The starting design was a helical, 94-residue minibinder that lay against the flagellar assembly factor FliW with its first, third and fourth helices.

Target sequence: MIIESRHFGYIEIPEEEIIRFPYGLYGFEDIKEYVLLGKVGDDNPFMWLHAVHNPDVCFVVIDPFVFKKDYSPSINEEVLHKLEVEDPTDIRFLSIVVIPQDMYKMTANLQGPIVINAKKNIAMQVILDDEKYTTRHYILEEMKKGA

Starting design: SEEKFEELLELLQEAKKDGKSPEEIIEIFFDFVNATPEQQKEIRKFVKSFIEFIMPVLFEAASSSGGNSKETERELEAGAILLALMFAYKRLSQ

Backbone model:
Amino acid sequence: MIIESRHFGYIEIPEEEIIRFPYGLYGFEDIKEYVLLGKVGDDNPFMWLHAVHNPDVCFVVIDPFVFKKDYSPSINEEVLHKLEVEDPTDIRFLSIVVIPQDMYKMTANLQGPIVINAKKNIAMQVILDDEKYTTRHYILEEMKKGA
Amino acid sequence: SEEKFEELLELLQEAKKDGKSPEEIIEIFFDFVNATPEQQKEIRKFVKSFIEFIMPVLFEAASSSGGNSKETERELEAGAILLALMFAYKRLSQ
């Protein structure tokens, strides 16, 4: 199918790559279908999470384990059920990134990760009950701590 | 180490402030980490991929603040190269 993006114009996407968000994202609850834009096998940890039907709705996301290898999100059984997870090894995590004008102050939301069943392409945003994590982790500071 | 991470960040920021070219900044990084020829090839590939991804995001942020075109692009690219190299440093330590 072809999607429209304000960043990339018209893009052809295989329909099997569409990720369903039954509950949407917080603040965007009515948007239920997204695609990840990035190259398979690309070493770049950043991707775009782009709404299929909304040209102006997209988020920068990152694999949080790239910059914080001790990230330990606990996912309860209710979430596993909602995502139809049969094998825990199919679970993937993404964190929404905010890049301000001072790019060295970019942050990741480690408190509210996107949890993906990569086998079935179903995802939801989960709010973790762990005081270690906030919505504004400075990525460069986290990389320094683990250096 | 944390001190090495900060030392590298300061070194690259100083190179950027001094107006070093993208290639010069990358070579400073290679010398700092003693990168092998194989690592240098992979890091350059990573830097290219990172720049292609991040520049649209940086331009959007700059445009919202009333950013300019050509001079802003050079400053944003230099910053993006620096960020890419800090991510590359993190990968080398894993």

On helix 3, Phe50, Phe53 and Val57 covered a hydrophobic patch formed by target Phe46, Trp48, Val60 and their neighbours. On helix 4, Phe87 reached target Ile62, Ile139 and Met143. Salt bridges joined binder Glu6 to target Lys144 and binder Arg91 to target Asp43. All structures and outcomes here came from computed predictions, and none was measured.

The first mutant carried Gln13→Lys and Phe50→Thr. Gln13 had no steady contact, while Phe50 rested on target Phe46. Predicted binding versus the starting design was stronger. Lys13 reached target Tyr104 and the smaller Thr50 met target Pro45 and Phe46, so either may have improved the fit. This mutant became the parent, the best design so far and the base for further mutations.

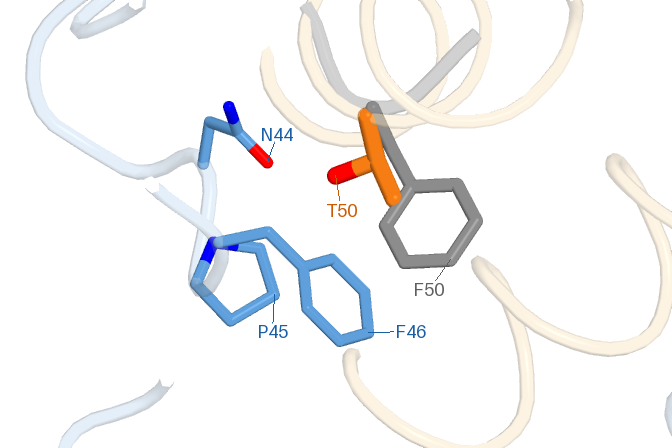
Phe50→Thr, with the old side chain gray, the new one orange, and target Asn44, Pro45 and Phe46 blue. These views use one predicted model apiece and draw its polar contacts as dashes; a bond that most other predictions lack is treated as absent in the text.

Met86→Tyr and Lys90→Met changed helix 4, where Met86 touched target Leu140, and Lys90 lay against target Phe67 and Met143 while hydrogen-bonding to the Gly146 backbone. The pair was predicted to weaken binding. Tyr86 still met target Leu140, but Met90 kept only target Met143. The lost hydrogen bond or the bulkier ring may have been responsible.

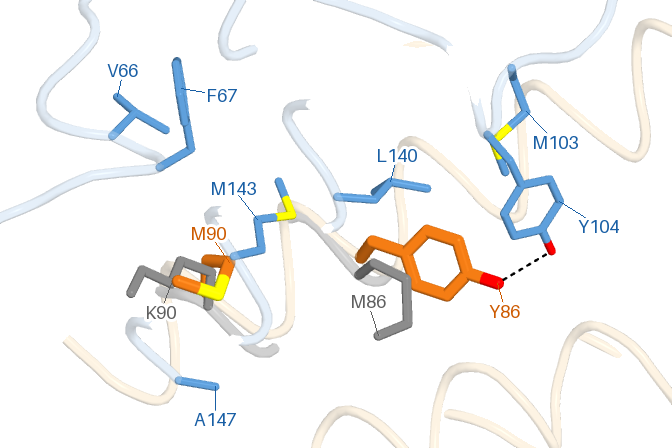
Met86→Tyr and Lys90→Met near target Phe67, Leu140 and Met143.

Lys45→Arg, Ile54→Leu and Gly79→Asp came next. Lys45 had no steady partner, Ile54 touched target Phe46, and Gly79 grazed target Met103. The mutant was expected to bind about as well as the parent. Arg45 reached target Asp43, Leu54 kept its contact, and Asp79 hydrogen-bonded to target Tyr104. The new polar contacts perhaps only repaid the cost of shedding water.

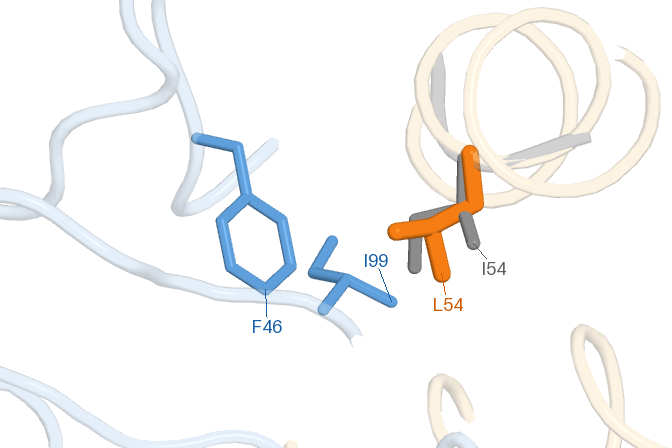
Ile54→Leu beside target Phe46 and Ile99.

Phe46→Ile, Thr50→Ser and Gln94→Asp were combined. Binder Phe46 lay along the target loop from Asp43 to Pro45, Thr50 touched target Pro45 and Phe46, and Gln94 met target Lys69. Against the parent, modelled binding was weaker. Asp94 kept its partner, but Ile46 held only target Asp43 and Ser50 merely brushed the loop, suggesting that the smaller side chains covered it too thinly.

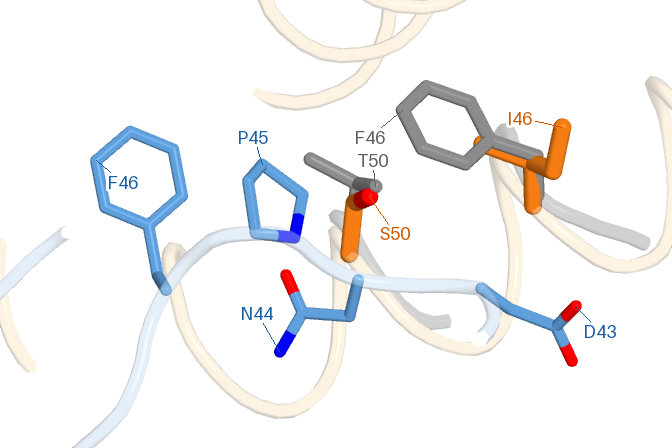
Phe46→Ile and Thr50→Ser along target Asp43 to Phe46.

Phe5→Leu and Lys90→Gln altered two residues that shared target Met143, with Phe5 also touching target Lys144 and Ala147. Together they greatly weakened predicted binding. Leu5 kept the same partners, whereas Gln90 lost target Phe67 and the bond to target Gly146. Both changes may have loosened the hold on the target's C-terminal helix.

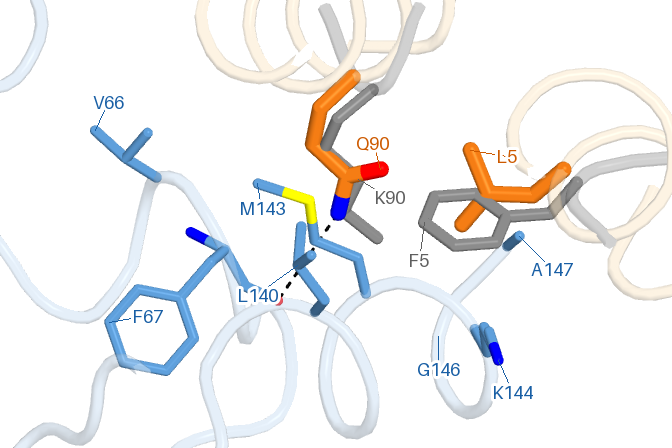
Phe5→Leu and Lys90→Gln near target Phe67, Met143 and Lys144.

Lys13→Gln and Thr50→Phe restored the starting residues, alongside Phe59→Ala. Lys13 had touched target Tyr104, Thr50 target Pro45 and Phe46, and Phe59 nothing steadily. The mutant was computed to be less able to bind. Gln13 only skimmed its partner and Phe50 lost target Pro45. This supported the value of the earlier pair, though Ala59 may have contributed.

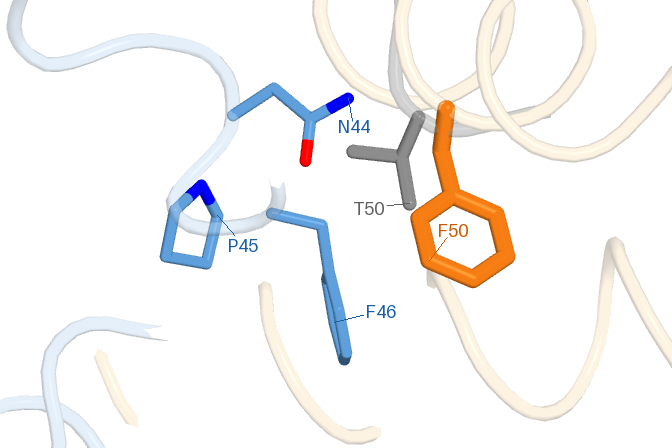
Thr50→Phe beside target Asn44, Pro45 and Phe46.

Phe53→Pro, Ala61→Ile and Phe87→Ile were tried together. Phe53 covered the target patch around Trp48, Ala61 grazed target Ile99 to Gln101, and Phe87 sat in the hydrophobic cluster around target Ile62. Predicted binding relative to the parent was weaker. Ile61 made firmer contact, but Pro53 lost most of its packing and Ile87 kept only target Met143. Losing two rings probably left gaps, and proline may also have strained helix 3.

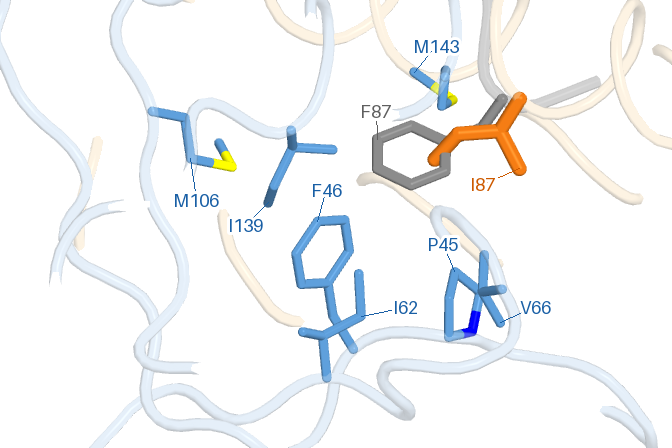
Phe87→Ile among target Phe46, Ile62, Ile139 and Met143.

Glu6→His, Phe46→Met and Arg91→Gln replaced the salt-bridge partners of target Lys144 and Asp43 and the ring on the target's Asp43 loop. The set weakened modelled binding. Both bridges disappeared and Met46 touched only target Asp43, so lost charge pairing and thinner packing were both plausible causes.

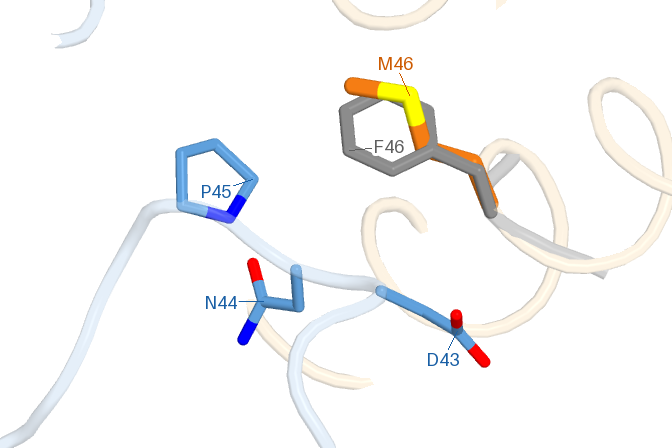
Phe46→Met beside target Asp43, Asn44 and Pro45.

Ala61→Gln and Met86→His changed residues lying near target Ile99 and on target Leu140, respectively. The mutant was expected to be far less able to bind. Both new residues stayed by those partners, but helix 3 lost contacts with target Pro45, Val60 and Ile99. Polar side chains may have suited these hydrophobic surroundings poorly.

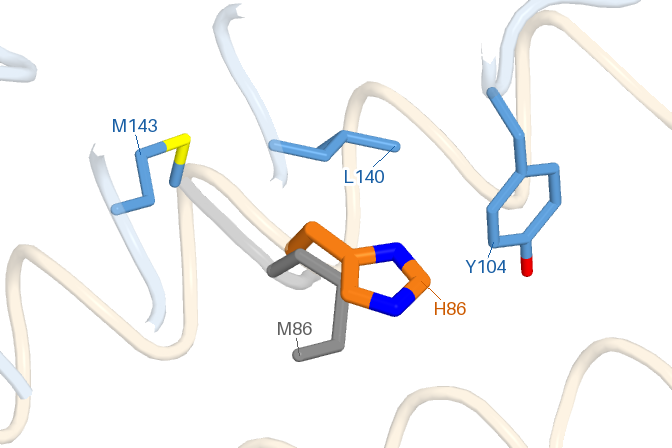
Met86→His near target Tyr104, Leu140 and Met143.

Phe46→Tyr, Leu82→Tyr and Lys90→Arg followed. Binder Phe46 lined the target's Asp43 loop, Leu82 touched target Tyr104, and Lys90 spanned target Phe67, Met143 and Gly146. Compared with the parent, computed binding was far weaker. Both tyrosines kept the old partners, and Arg90 kept the backbone hydrogen bond while losing target Phe67. Such modest changes did not explain the size of the drop.

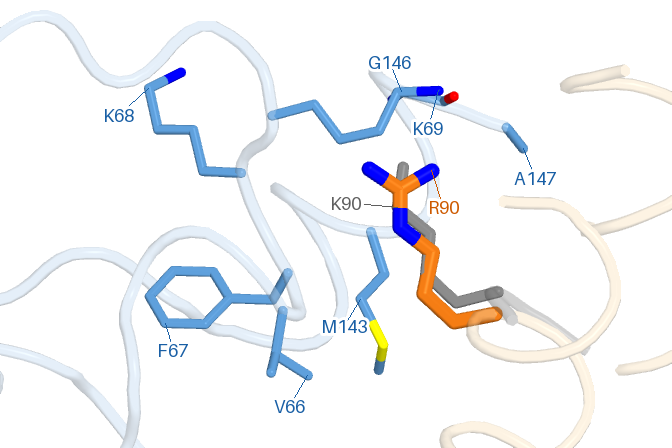
Lys90→Arg near target Phe67, Met143 and Gly146.

Glu2→Ala, Ile54→Thr and Gln94→Leu were made together. Glu2 had rested on target Lys144 and Lys145, Ile54 on target Phe46, and Gln94 on target Lys69. The mutations were predicted to weaken binding greatly. Ala2 made only glancing contact, Leu94 had no steady partner, and although Thr54 kept its contact, neighbouring Phe53 lost target Phe46, Met47 and Val60. Disturbed central packing and the loss of an acid beside two lysines could both have mattered.

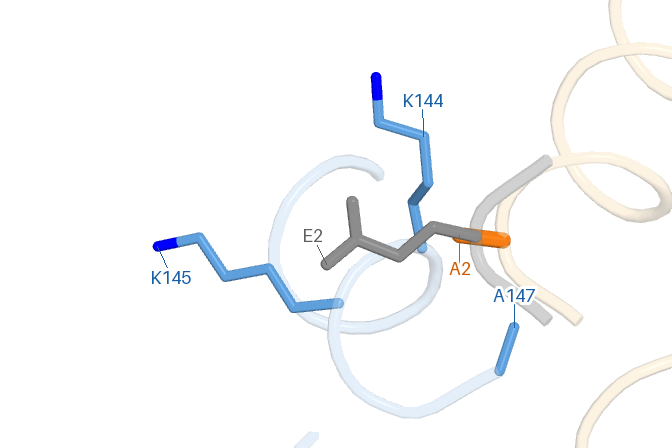
Glu2→Ala beside target Lys144, Lys145 and Ala147.

Glu6→Asp, Phe53→Val and Lys90→Met changed the partner of target Lys144, the ring over target Trp48 and the hydrogen-bond donor to target Gly146. The mutant was modelled as about equally able to bind. Asp6 preserved the salt bridge, Val53 touched target Phe46 to Trp48 and added a backbone hydrogen bond to the latter, and Met90 met target Met143 and Ala147. Neither the Phe53 ring nor the Lys90 hydrogen bond seemed indispensable in this combination.

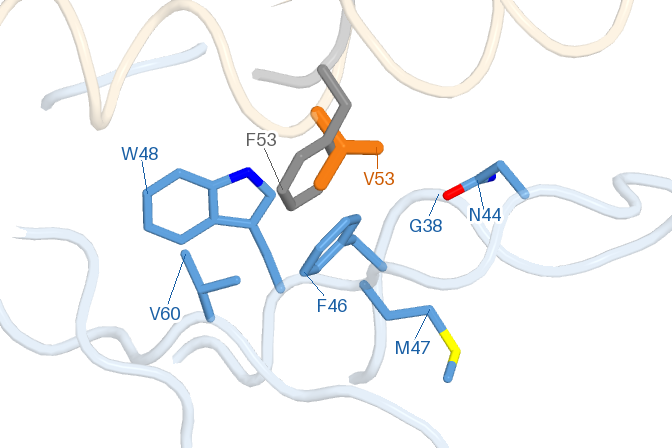
Phe53→Val among target Phe46, Met47, Trp48 and Val60.

Ser49→Gly, Gly79→Asp and Lys90→Tyr came next. Ser49 and Gly79 had only grazed target Asn44 and Met103, respectively, while Lys90 bridged target Phe67 and the C-terminal helix. Predicted binding versus the parent was stronger. Tyr90 lay against target Val66, Phe67, Met143, Gly146 and Ala147 and hydrogen-bonded to the target Lys69 backbone. Asp79 bonded to target Tyr104, and near Gly49, binder Lys45 and Thr50 engaged target Asp43. The tyrosine's broad packing was a plausible source of the gain, though no mutant isolated it. All three mutations were carried forward in the new parent.

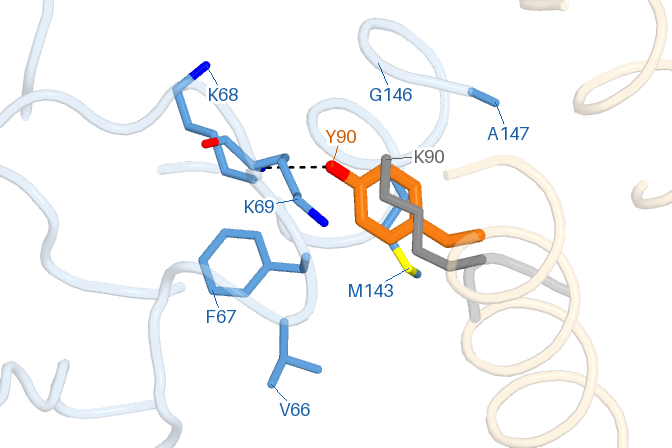
Lys90→Tyr among target Val66, Phe67, Lys69 and Met143.

Ser21→Thr changed a loop residue with no steady contact, and Val57→Ile one that touched target Trp48 and Ile99. The pair left predicted binding essentially unchanged. Thr21 stayed clear and Ile57 kept the same partners, so the patch apparently had room for an extra methyl group without rewarding it.

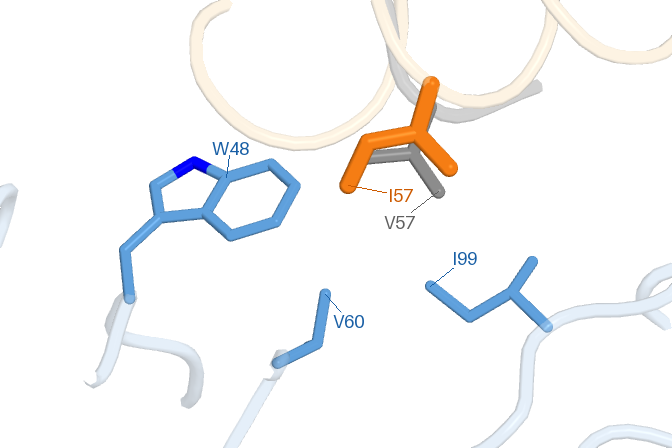
Val57→Ile beside target Trp48, Val60 and Ile99.

Phe5→Trp, Lys45→Arg and Ala88→Asn were combined. Phe5 sat on the target's C-terminal helix, Lys45 paired with target Asp43, and Ala88 had no steady partner. The mutant was expected to bind about as well as the parent. Trp5 added target Leu140, Arg45 lost the salt bridge, and Asn88 stayed off the target. A gain and a loss may have cancelled.

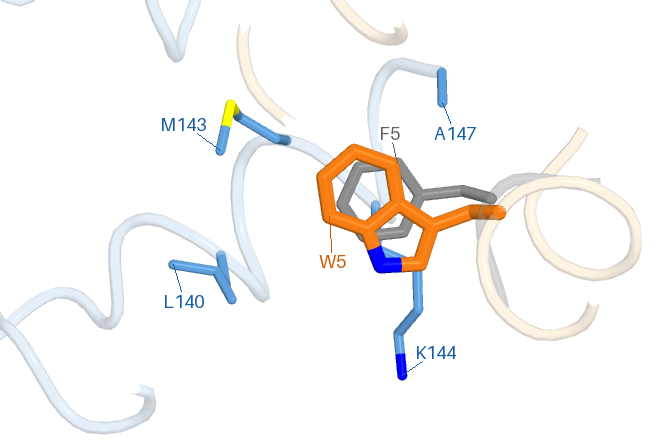
Phe5→Trp near target Leu140, Met143, Lys144 and Ala147.

Of the residues changed by Ile54→Leu, Ser64→Glu and Asn68→Asp, only Ile54 had steadily touched the target, at Phe46 and Ile99. Against the parent, computed binding was roughly equivalent. Leu54 kept only target Phe46, and binder Lys45 and Thr50 let go of target Asp43. Fresh packing elsewhere, on target Phe46 and Leu140, perhaps compensated.

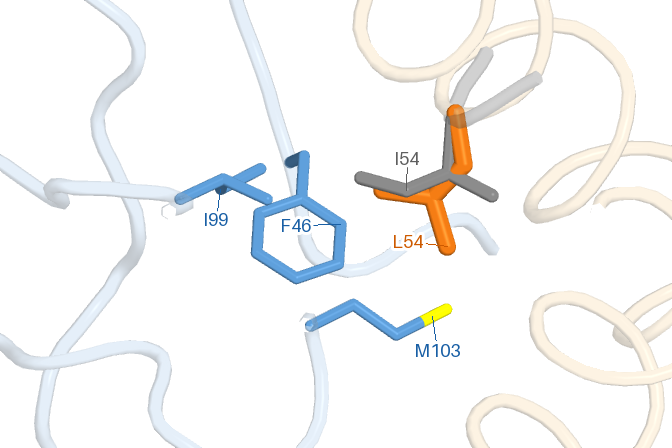
Ile54→Leu near target Phe46, Ile99 and Met103.

Leu82→Ile and Ala88→Asn changed one residue resting on target Tyr104 and one outside the interface. They left modelled binding about the same. Ile82 kept the contact and Asn88 made none, suggesting that either branched hydrophobic side chain served against the target ring.

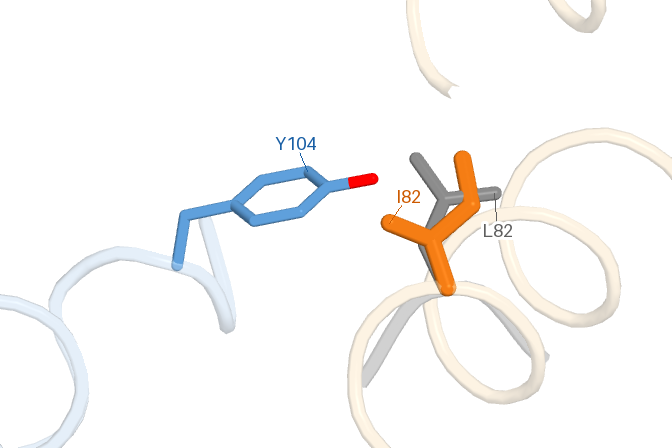
Leu82→Ile beside target Tyr104.

Asp79→Glu and Tyr90→Trp enlarged the residues that hydrogen-bonded to target Tyr104 and the target Lys69 backbone. The mutant was predicted to be far less able to bind. Glu79 kept its contacts, and Trp90 packed against the same residues but bonded to the target Val66 backbone instead, while binder Met86 lost target Leu140. Extra bulk may have shifted helix 4, though the contacts hardly accounted for so large a loss.

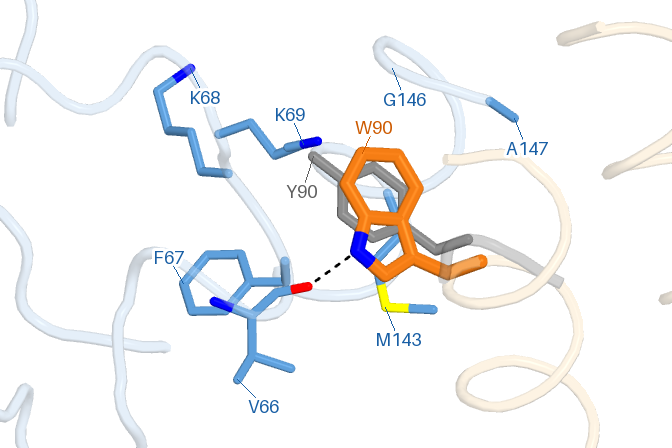
Tyr90→Trp among target Val66, Phe67, Lys69 and Met143.

The best design overall carried Gln13→Lys, Ser49→Gly, Phe50→Thr, Gly79→Asp and Lys90→Tyr. It was predicted to bind more strongly than the start, with a confidently modelled interface.

Final design: SEEKFEELLELLKEAKKDGKSPEEIIEIFFDFVNATPEQQKEIRKFVKGTIEFIMPVLFEAASSSGGNSKETERELEADAILLALMFAYYRLSQ

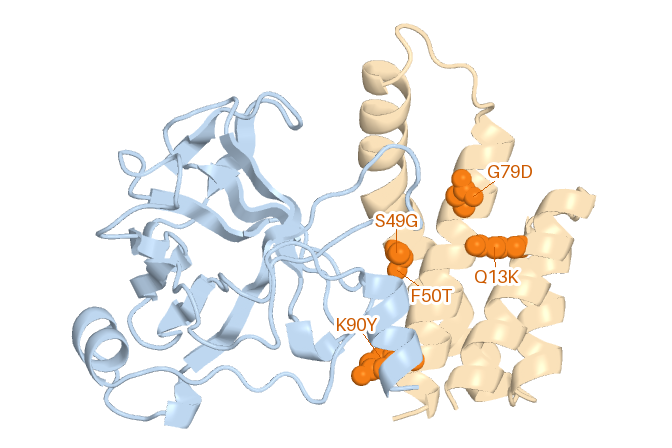
The final complex, with the target pale blue, the binder pale orange, and side chains that differ from the start as orange spheres.

The predictions favoured a hydrophobic centre, with binder Phe53, Ile54, Val57, Leu83 and Phe87 covering the target surface around Phe46, Trp48 and Ile62, and binder Phe5 and Met86 on the target's C-terminal helix. At binder position 90 they favoured tyrosine, which combined broad packing with a hydrogen bond to the target backbone. The target's Asp43 loop was best served by binder Phe46, Gly49 and Thr50, target Tyr104 by binder Lys13 and Asp79, and target Lys144 by an acid at position 6. Similar hydrophobic residues were tolerated at binder positions 54, 57 and 82, as were Val53 and Trp5.

Because mutations came in groups, the warnings applied to combinations. The predictions disfavoured binders that put polar residues at 54 or 86, gave up the rings at 5, 46 or 87, removed the salt bridges at 6 and 91 together, or placed Gln, Arg or Trp at 90.